# Mutations at the interface between a nanobody and a HigB family toxin

The nanobody covers a mixed surface on its target, a type II toxin-antitoxin system HigB family toxin. This surface takes in an N-terminal helix with exposed valines, a neighbouring strand, and a later helical stretch bearing charged and aromatic side chains.

Target sequence: MHVISEKMLREFWVVHPDSEAPLRAWSRVVNQAKWKTFADVREAIPHADLVGDLTVFNIGENRYRLIVAVHTNRGKVFVRHVLTHPEYDRGQWKEKPSPPRHQSKTKAPQRKDKPE

Starting nanobody: QVQLQESGGGLVQAGGSLRLTCALSERNSSIVALGWFRQPPGKEREFVASLLLIEGITHYTDSVKGRFTISRDNAENTLYLQMNSLKTEDTAVYYCAAYERYYGRGGYGSLYWGQGTQVTVSS

Predicted starting complex, target first:
Amino acid sequence: MHVISEKMLREFWVVHPDSEAPLRAWSRVVNQAKWKTFADVREAIPHADLVGDLTVFNIGENRYRLIVAVHTNRGKVFVRHVLTHPEYDRGQWKEKPSPPRHQSKTKAPQRKDKPE
Amino acid sequence: QVQLQESGGGLVQAGGSLRLTCALSERNSSIVALGWFRQPPGKEREFVASLLLIEGITHYTDSVKGRFTISRDNAENTLYLQMNSLKTEDTAVYYCAAYERYYGRGGYGSLYWGQGTQVTVSS
């Protein structure tokens, strides 16, 4: 499966450093997987939970929730949210979407994706 | 639209202390995490510390544990890094960062950076 976007995972773990190793491990499993059904997802990752049309994963010993849309017909997994457990419990990720806020001017320090 | 401005950098002798300050714009309650990073000369930027605002949890890289303290003044919308027992290895440009949460259809956060402040620790 192709994960869209791994940038969202990387930006999350920049400030949640204990999430990097388990998110990288999750990404490796998904990138090597060929899922056709939700049963395939749960076979690979037993704690996976189906909530409506979204799939929820526990990350980092239940400290984090990864919420994705699995498109088996396209071989893609769309990252929707990466949340702490308290953020997930607040339930705002289920609410009607607000428009995103754009920031285009900030000079970011150089960030490099590590190959692994 | 969050903007970040670091201050408090400078030249200090080994064993000394500095306090870095990051002023955030007042316009954003969507910030859920704050952090400090540093770029030593000729090296990649590295994680120093973070503060998860909802959880009240802090993280530190091992090399600064017990010497550096991340804290926040919510009333002044300011992030701090208290740096004690400084070593020459702490010489770097220090950056503050803010992680803003979005709950839209694309469902992601945005990471915003300050301009950096130079810290130089002489022996």
């Amino acid at each position: 499966m192709h994960v869209i976007s791994e940038k969202m995972l990387r930006e999350f773990w920049v400030v949640h450093p204990d999430s990097e190793a388990p998110l990288r491990a999750w990404s490796r499993v998904v990138n090597q997987a060929k899922w056709k059904t939700f049963a395939d997802v749960r076979e690979a990752i037993p704690h996976a939970d189906l909530v409506g049309d979204l799939t929820v994963f526990n990350i980092g010993e239940n400290r984090y929730r990864l919420i994705v849309a699995v498109h088996t017909n396209r071989g893609k997994v769309f990252v929707r949210h990466v949340l702490t457990h308290p953020e997930y419990d607040r339930g705002q990720w289920k609410e009607k979407p607000s428009p995103p806020r754009h920031q285009s001017k900030t000079k970011a320090p150089q960030r490099k994706d590590k190959p692994e | 639209q969050v903007q970040l401005q670091e201050s408090g950098g400078g030249l200090v002798q080994a064993g000394g202390s500095l306090r870095l300050t990051c002023a955030l714009s007042e316009r954003n309650s969507s910030i859920v995490a704050l952090g400090w990073f540093r770029q030593p000369p000729g090296k990649e930027r590295e994680f120093v510390a973070s503060l998860l605002l909802i959880e009240g949890i802090t993280h530190y890289t091992d090399s600064v544990k017990g010497r550096f303290t991340i804290s926040r003044d919510n009333a002044e919308n300011t992030l701090y890094l208290q740096m004690n027992s400084l070593k020459t290895e702490d010489t770097a440009v220090y950056y503050c960062a803010a992680y803003e949460r979005y709950y839209g259809r694309g469902g992601y956060g945005s990471l915003y950076w300050g301009q950096g402040t130079q810290v130089t620790v002489s022996s």

Every structure and binding outcome here comes from computation, and none from measurement. Residues are numbered sequentially along each chain, without an antibody numbering scheme. Each mutant is made from, and compared with, the best design so far, initially the starting nanobody.

## p.Ile54Val and p.Tyr99Leu

This mutant is predicted to bind worse than the starting design. In CDR2, Val54 keeps target Glu87 but no longer reaches Arg90. In CDR3, Tyr99 lies against target Glu11, Phe12, Val15 and His16, whereas leucine retains only Val15. The pose shifts, and lost packing at either site could be responsible.

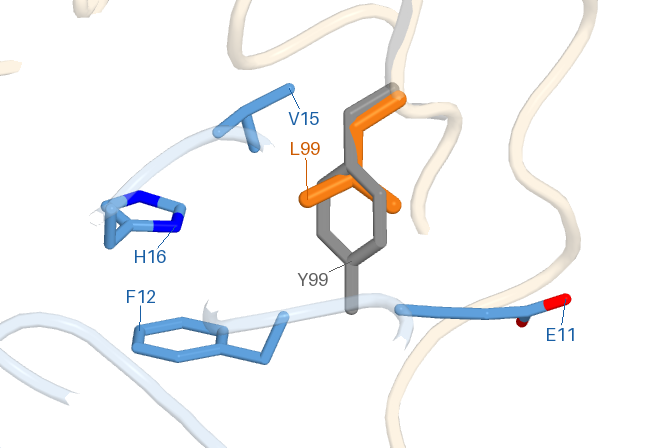
Binder p.Tyr99Leu, with the old side chain gray, the new one orange, and target Glu11, Phe12, Val15 and His16 blue. These views use one predicted model apiece and draw its polar contacts as dashes; the text counts only contacts that most of the models share.

## p.Tyr102Met and p.Tyr112Leu

The prediction marks this pair as probably neutral, and it is not kept. Both CDR3 tyrosines only graze the target. Met102 still brushes target His81, while Leu112 has no lasting contact, so little appears to be lost as the pose shifts.

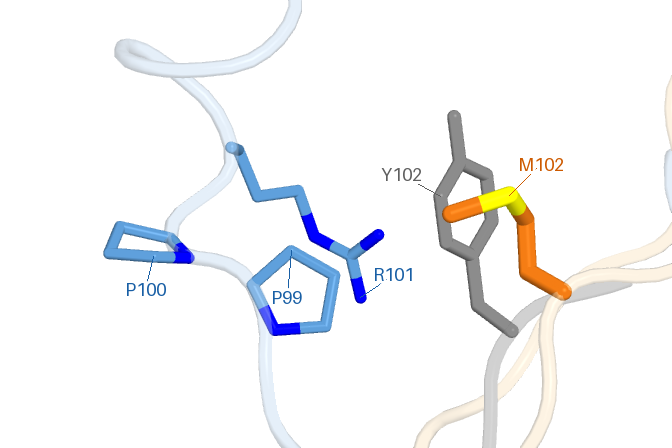
Binder p.Tyr102Met with target Pro99, Pro100 and Arg101.

## p.Arg101Gly, p.Ser110Asn and p.Tyr112Phe

These CDR3 mutations reduce predicted binding. Binder Arg101 forms a salt bridge with target Glu87, hydrogen-bonds to the Val82 backbone and rests on Leu83; glycine does none of this. Binder Tyr103 also leaves target Trp93, while positions 110 and 112 remain peripheral. Removing the side chain altogether may loosen the loop, although that effect is not isolated.

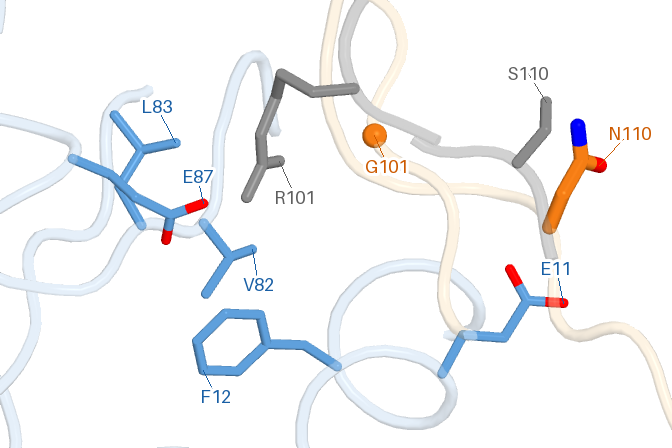
Binder p.Arg101Gly and p.Ser110Asn with target Glu11, Phe12, Val82, Leu83 and Glu87.

## p.Gly106Trp and p.Tyr112Thr

This mutant is predicted to bind far worse than the best design so far. Gly106 in CDR3 skims target Met8, Val79 and Arg80, where tryptophan may not fit, and binder Tyr112 is marginal. No reliable pose emerges to test this explanation.

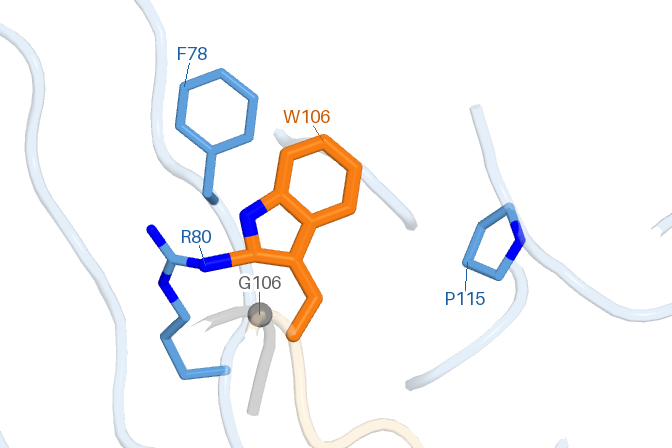
Binder p.Gly106Trp with target Phe78, Arg80 and Pro115.

## p.Gly107Ser and p.Gly109Ser

Computation marks this mutant as probably a better binder, and both mutations are carried forward. Like the CDR3 glycines they replace, the serines make little direct contact. In the shifted pose, binder Tyr103 gains target His81 and binder Tyr108 gains target Arg80 and His81, while some packing at target Val15 and His16 is lost. Serine may help by restricting the loop's flexibility.

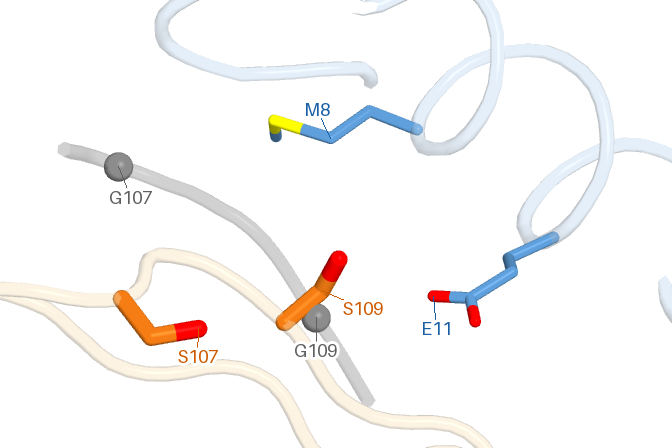
Binder p.Gly107Ser and p.Gly109Ser near target Met8 and Glu11, with the old binder laid onto the new pose.

## p.Leu52Gly and p.Leu111Phe

This pair greatly reduces predicted binding. Gly52 in CDR2 gives up target His16, while Phe111 in CDR3 adds target Val15 to Glu11 and Val14. Binder Ser107 and Ser109 gain hydrogen bonds, but Tyr108 comes away from target Met8, Arg80 and His81. These mixed changes do not explain the size of the drop.

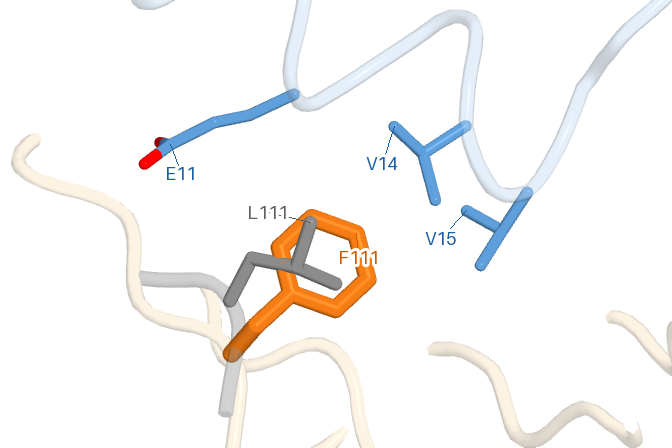
Binder p.Leu111Phe with target Glu11, Val14 and Val15.

## p.Leu52Ile, p.Tyr99Leu and p.Gly104Pro

This mutant is expected to bind worse than the best design so far. Ile52 preserves contact with target His16, but Leu99 loses target Glu11. In CDR3, the Gly104 backbone hydrogen-bonds to target Ser98; proline, which lacks an amide hydrogen, leans on target Pro97 instead. Either CDR3 change could account for the decline.

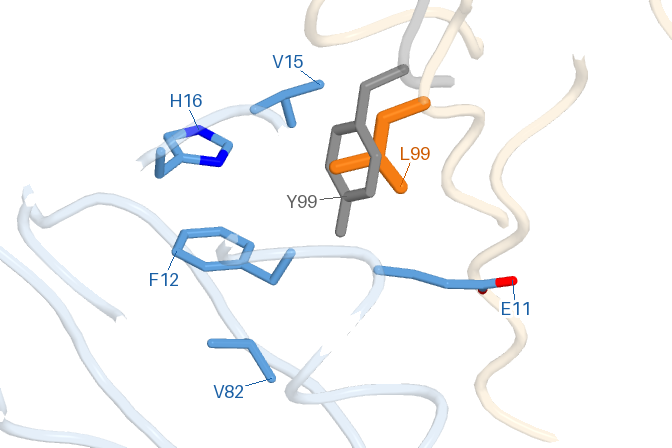
Binder p.Tyr99Leu with target Glu11, Phe12, Val15, His16 and Val82.

## p.Glu55Gln and p.Gly104Phe

The prediction points to a much weaker binder. Gln55 in CDR2 stays against target Thr84 and Pro86 but loses the hydrogen bond to Thr84. Phe104 exchanges backbone bonding to target Ser98 for contact with Pro99 and Pro100, and binder Tyr108 loses its packing. A bulky replacement for glycine may distort CDR3.

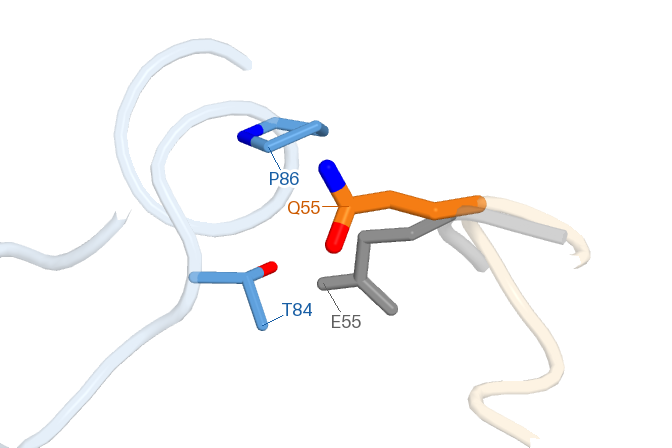
Binder p.Glu55Gln near target Thr84 and Pro86, with the old binder laid onto the new pose.

## p.Leu52Thr and p.Glu55Asp

These CDR2 mutations improve predicted binding and are retained. Both shorter side chains make less contact: Thr52 only grazes target His16, Thr84 and Glu87, and Asp55 loses the hydrogen bond to target Thr84. However, the binder's carboxylate no longer sits close to target Glu87, which plausibly relieves repulsion. As the pose shifts, binder Ile54, Tyr103 and Ser107 gain target Pro86, Leu83 and His81, respectively, while binder Tyr108 loses its packing.

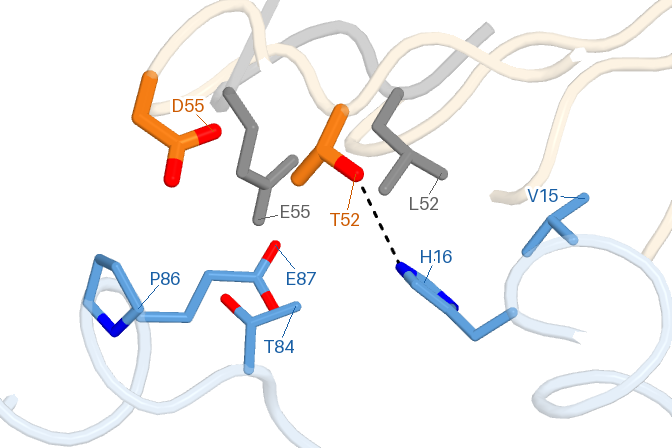
Binder p.Glu55Asp and p.Leu52Thr with target Val15, His16, Thr84, Pro86 and Glu87.

## p.Val32Pro and p.Tyr108Leu

This mutant is predicted to bind far worse than the best design so far, and it cannot be placed reliably. Val32 in CDR1 only brushes target Glu87, as binder Tyr108 does target Met8, so the old contacts explain little. Proline may disturb the CDR1 backbone.

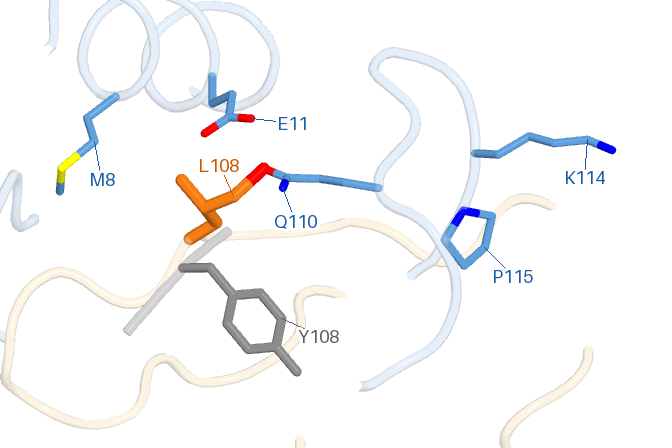
Binder p.Tyr108Leu with target Met8, Glu11, Gln110, Lys114 and Pro115.

## p.Ala33Lys and p.Tyr99Ala

Computation marks this mutant as probably a far poorer binder. Ala33 in CDR1 and Tyr99 in CDR3 both rest on target Val15. Lysine may crowd this nonpolar spot, while alanine removes the ring that also covers target Glu11 and Phe12. The new contacts are too uncertain to read.

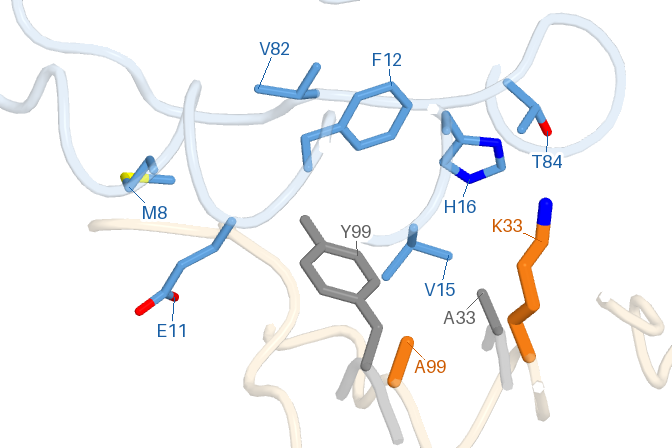
Binder p.Ala33Lys and p.Tyr99Ala with target residues including Glu11, Phe12, Val15 and His16.

## p.Tyr99Asn, p.Tyr102Asp and p.Tyr108Leu

Together these mutations sharply reduce modelled binding. Asn99 keeps only target Val15, Asp102 loses the tyrosine's contact with target Lys114, and Leu108 settles on target Met8. Binder Ser109 and Leu111 also disengage from target Glu11. A small polar residue at 99 probably covers the helix poorly, though the other mutations may contribute.

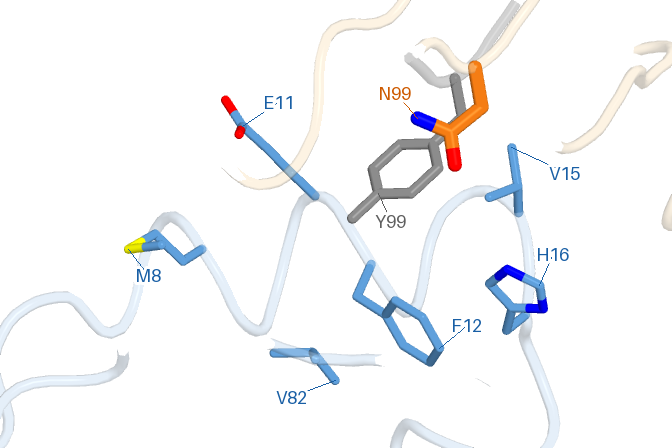
Binder p.Tyr99Asn with target residues including Met8, Glu11, Phe12 and Val15.

## p.Ala33Tyr and p.Tyr103Asn

This mutant is expected to bind far worse than the best design so far. Binder Tyr103 spans target His81, Leu83, Gln92 and Trp93, a patch that asparagine is unlikely to fill, and Tyr33 may be too large beside target Val15. Without a dependable pose, both explanations remain tentative.

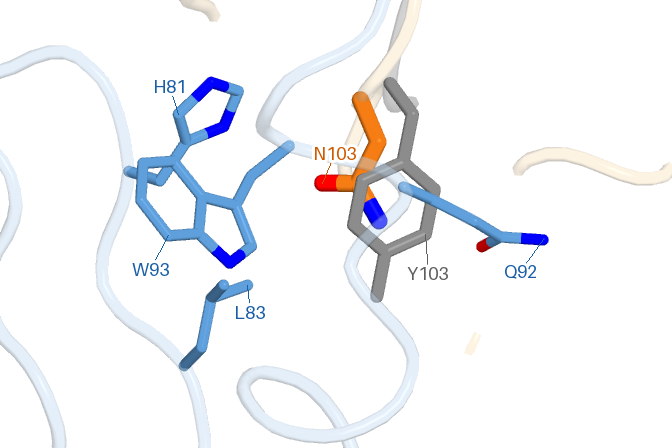
Binder p.Tyr103Asn with target His81, Leu83, Gln92 and Trp93.

## p.Val32Thr, p.Arg101Thr and p.Tyr102Arg

The prediction points to a better binder, and all three mutations are carried forward. Thr32 sits more firmly against target Glu87. Thr101 gives up the salt bridge to that residue and the hydrogen bond to target Val82, while Arg102 leaves target Lys114 and grazes His81. In the shifted pose, binder Ser50 gains packing with target Val15, and binder His59 with target Pro17 and Asp18. Closer seating of CDR2 may outweigh the losses, but no single mutation can be credited.

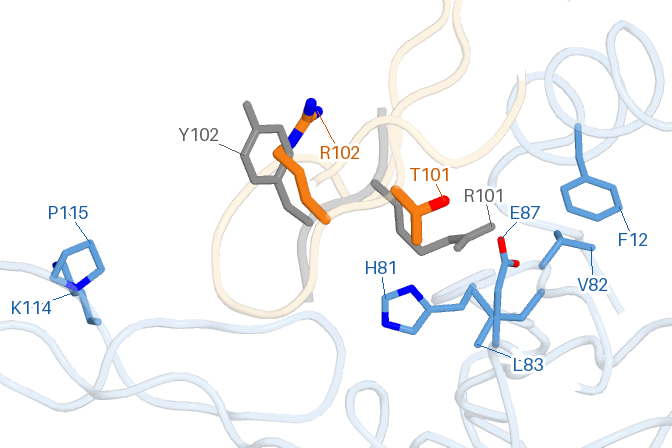
Binder p.Arg101Thr and p.Tyr102Arg with target residues including His81, Val82, Leu83, Glu87 and Lys114.

## p.Gly104Val and p.Leu111Pro

This pair greatly lowers predicted binding and leaves no trustworthy pose. Beforehand, binder Gly104 skims target Pro97, and binder Leu111 lies against target Glu11 and Val14. Valine and proline both restrict the backbone, so they may prevent CDR3 from adopting its bound shape.

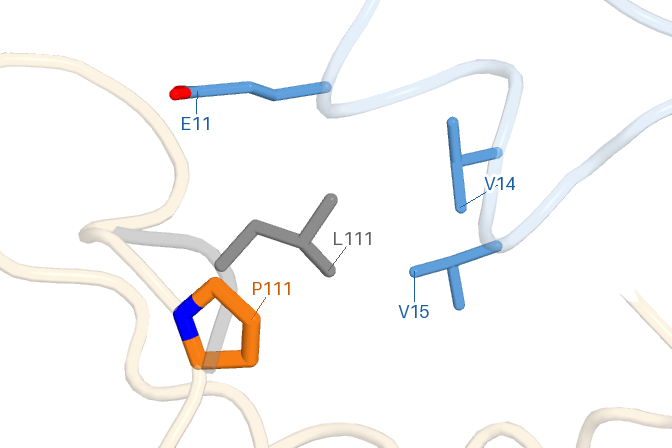
Binder p.Leu111Pro with target Glu11, Val14 and Val15.

## p.Ile54Gly and p.Arg105Pro

This mutant is predicted to bind worse than the best design so far. Gly54 loses the isoleucine's contacts with target Pro86, Glu87 and Arg90. In CDR3, Arg105 lies along target Pro97 and Pro100, whereas proline merely brushes Ser98. Reduced packing in either loop is a plausible cause.

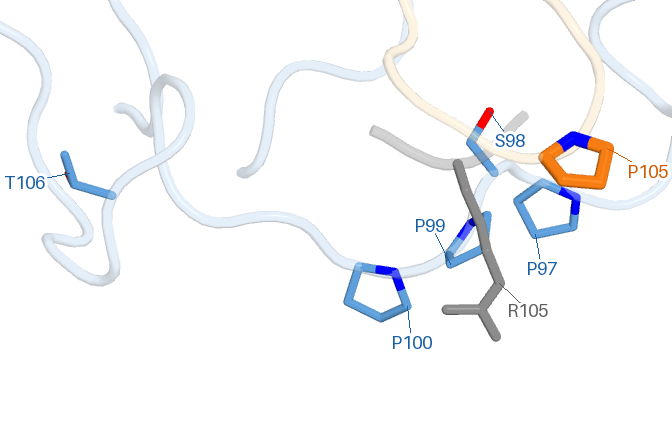
Binder p.Arg105Pro with target Pro97, Ser98, Pro99, Pro100 and Thr106.

## p.Ala33Ile, p.Ile57Val and p.Tyr103Ile

Computation marks this mutant as probably a much worse binder. Ile33 reaches target His16 as well as Val15, but binder Ser50 loses its hydrogen bond and packing with target Val15, which suggests crowding. Ile103 keeps target Leu83, Gln92 and Trp93 but misses His81. Position 57 in CDR2 has no lasting contact either way.

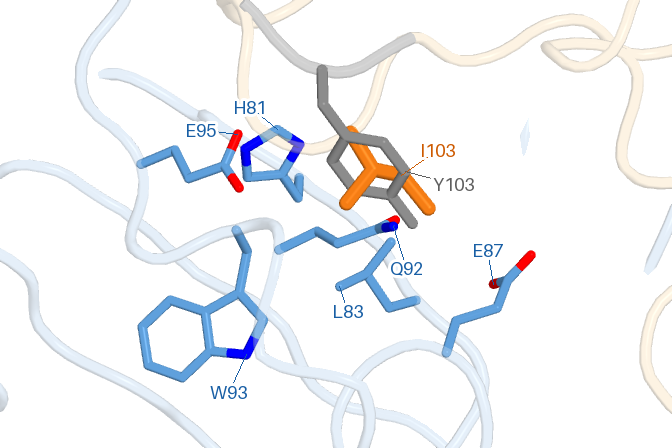
Binder p.Tyr103Ile with target residues including His81, Leu83, Gln92 and Trp93.

## The resulting design and the target's preferences

The best design overall combines p.Val32Thr, p.Leu52Thr, p.Glu55Asp, p.Arg101Thr, p.Tyr102Arg, p.Gly107Ser and p.Gly109Ser. It is predicted to bind far better than the starting nanobody, with a confidently modelled interface.

Final sequence: QVQLQESGGGLVQAGGSLRLTCALSERNSSITALGWFRQPPGKEREFVASLTLIDGITHYTDSVKGRFTISRDNAENTLYLQMNSLKTEDTAVYYCAAYETRYGRGSYSSLYWGQGTQVTVSS

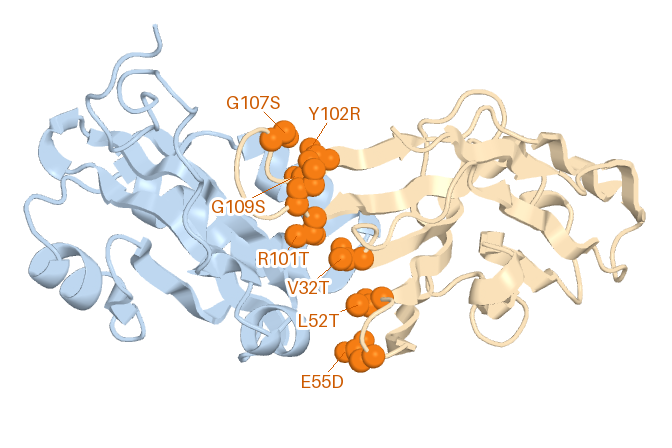
The whole final complex, with the target pale blue, the binder pale orange, and side chains that differ from the start as orange spheres.

The predictions favor a binder that surrounds target Val14 and Val15 with largely nonpolar side chains: a small Ala33, an aromatic Tyr99, Leu111, and framework Phe37 and Trp113. Binder Ser50 adds a hydrogen bond to the target Val15 backbone. Elsewhere, they favor binder Tyr103 across target His81, Leu83, Gln92 and Trp93, binder Tyr108 beside target Arg80, and binder Ile54 against target Pro86, Glu87 and Arg90.

Around this core, the favored binder combinations use short polar residues: threonine at 32, 52 and 101, aspartate at 55, and serine at 107 and 109. A salt bridge to target Glu87 appears dispensable. Because the mutations come in groups, each positional preference is an inference. On that basis, the predictions disfavor bulk at binder positions 33, 104 and 106, loss of the rings at 99 and 103, and loop substitutions to glycine or proline.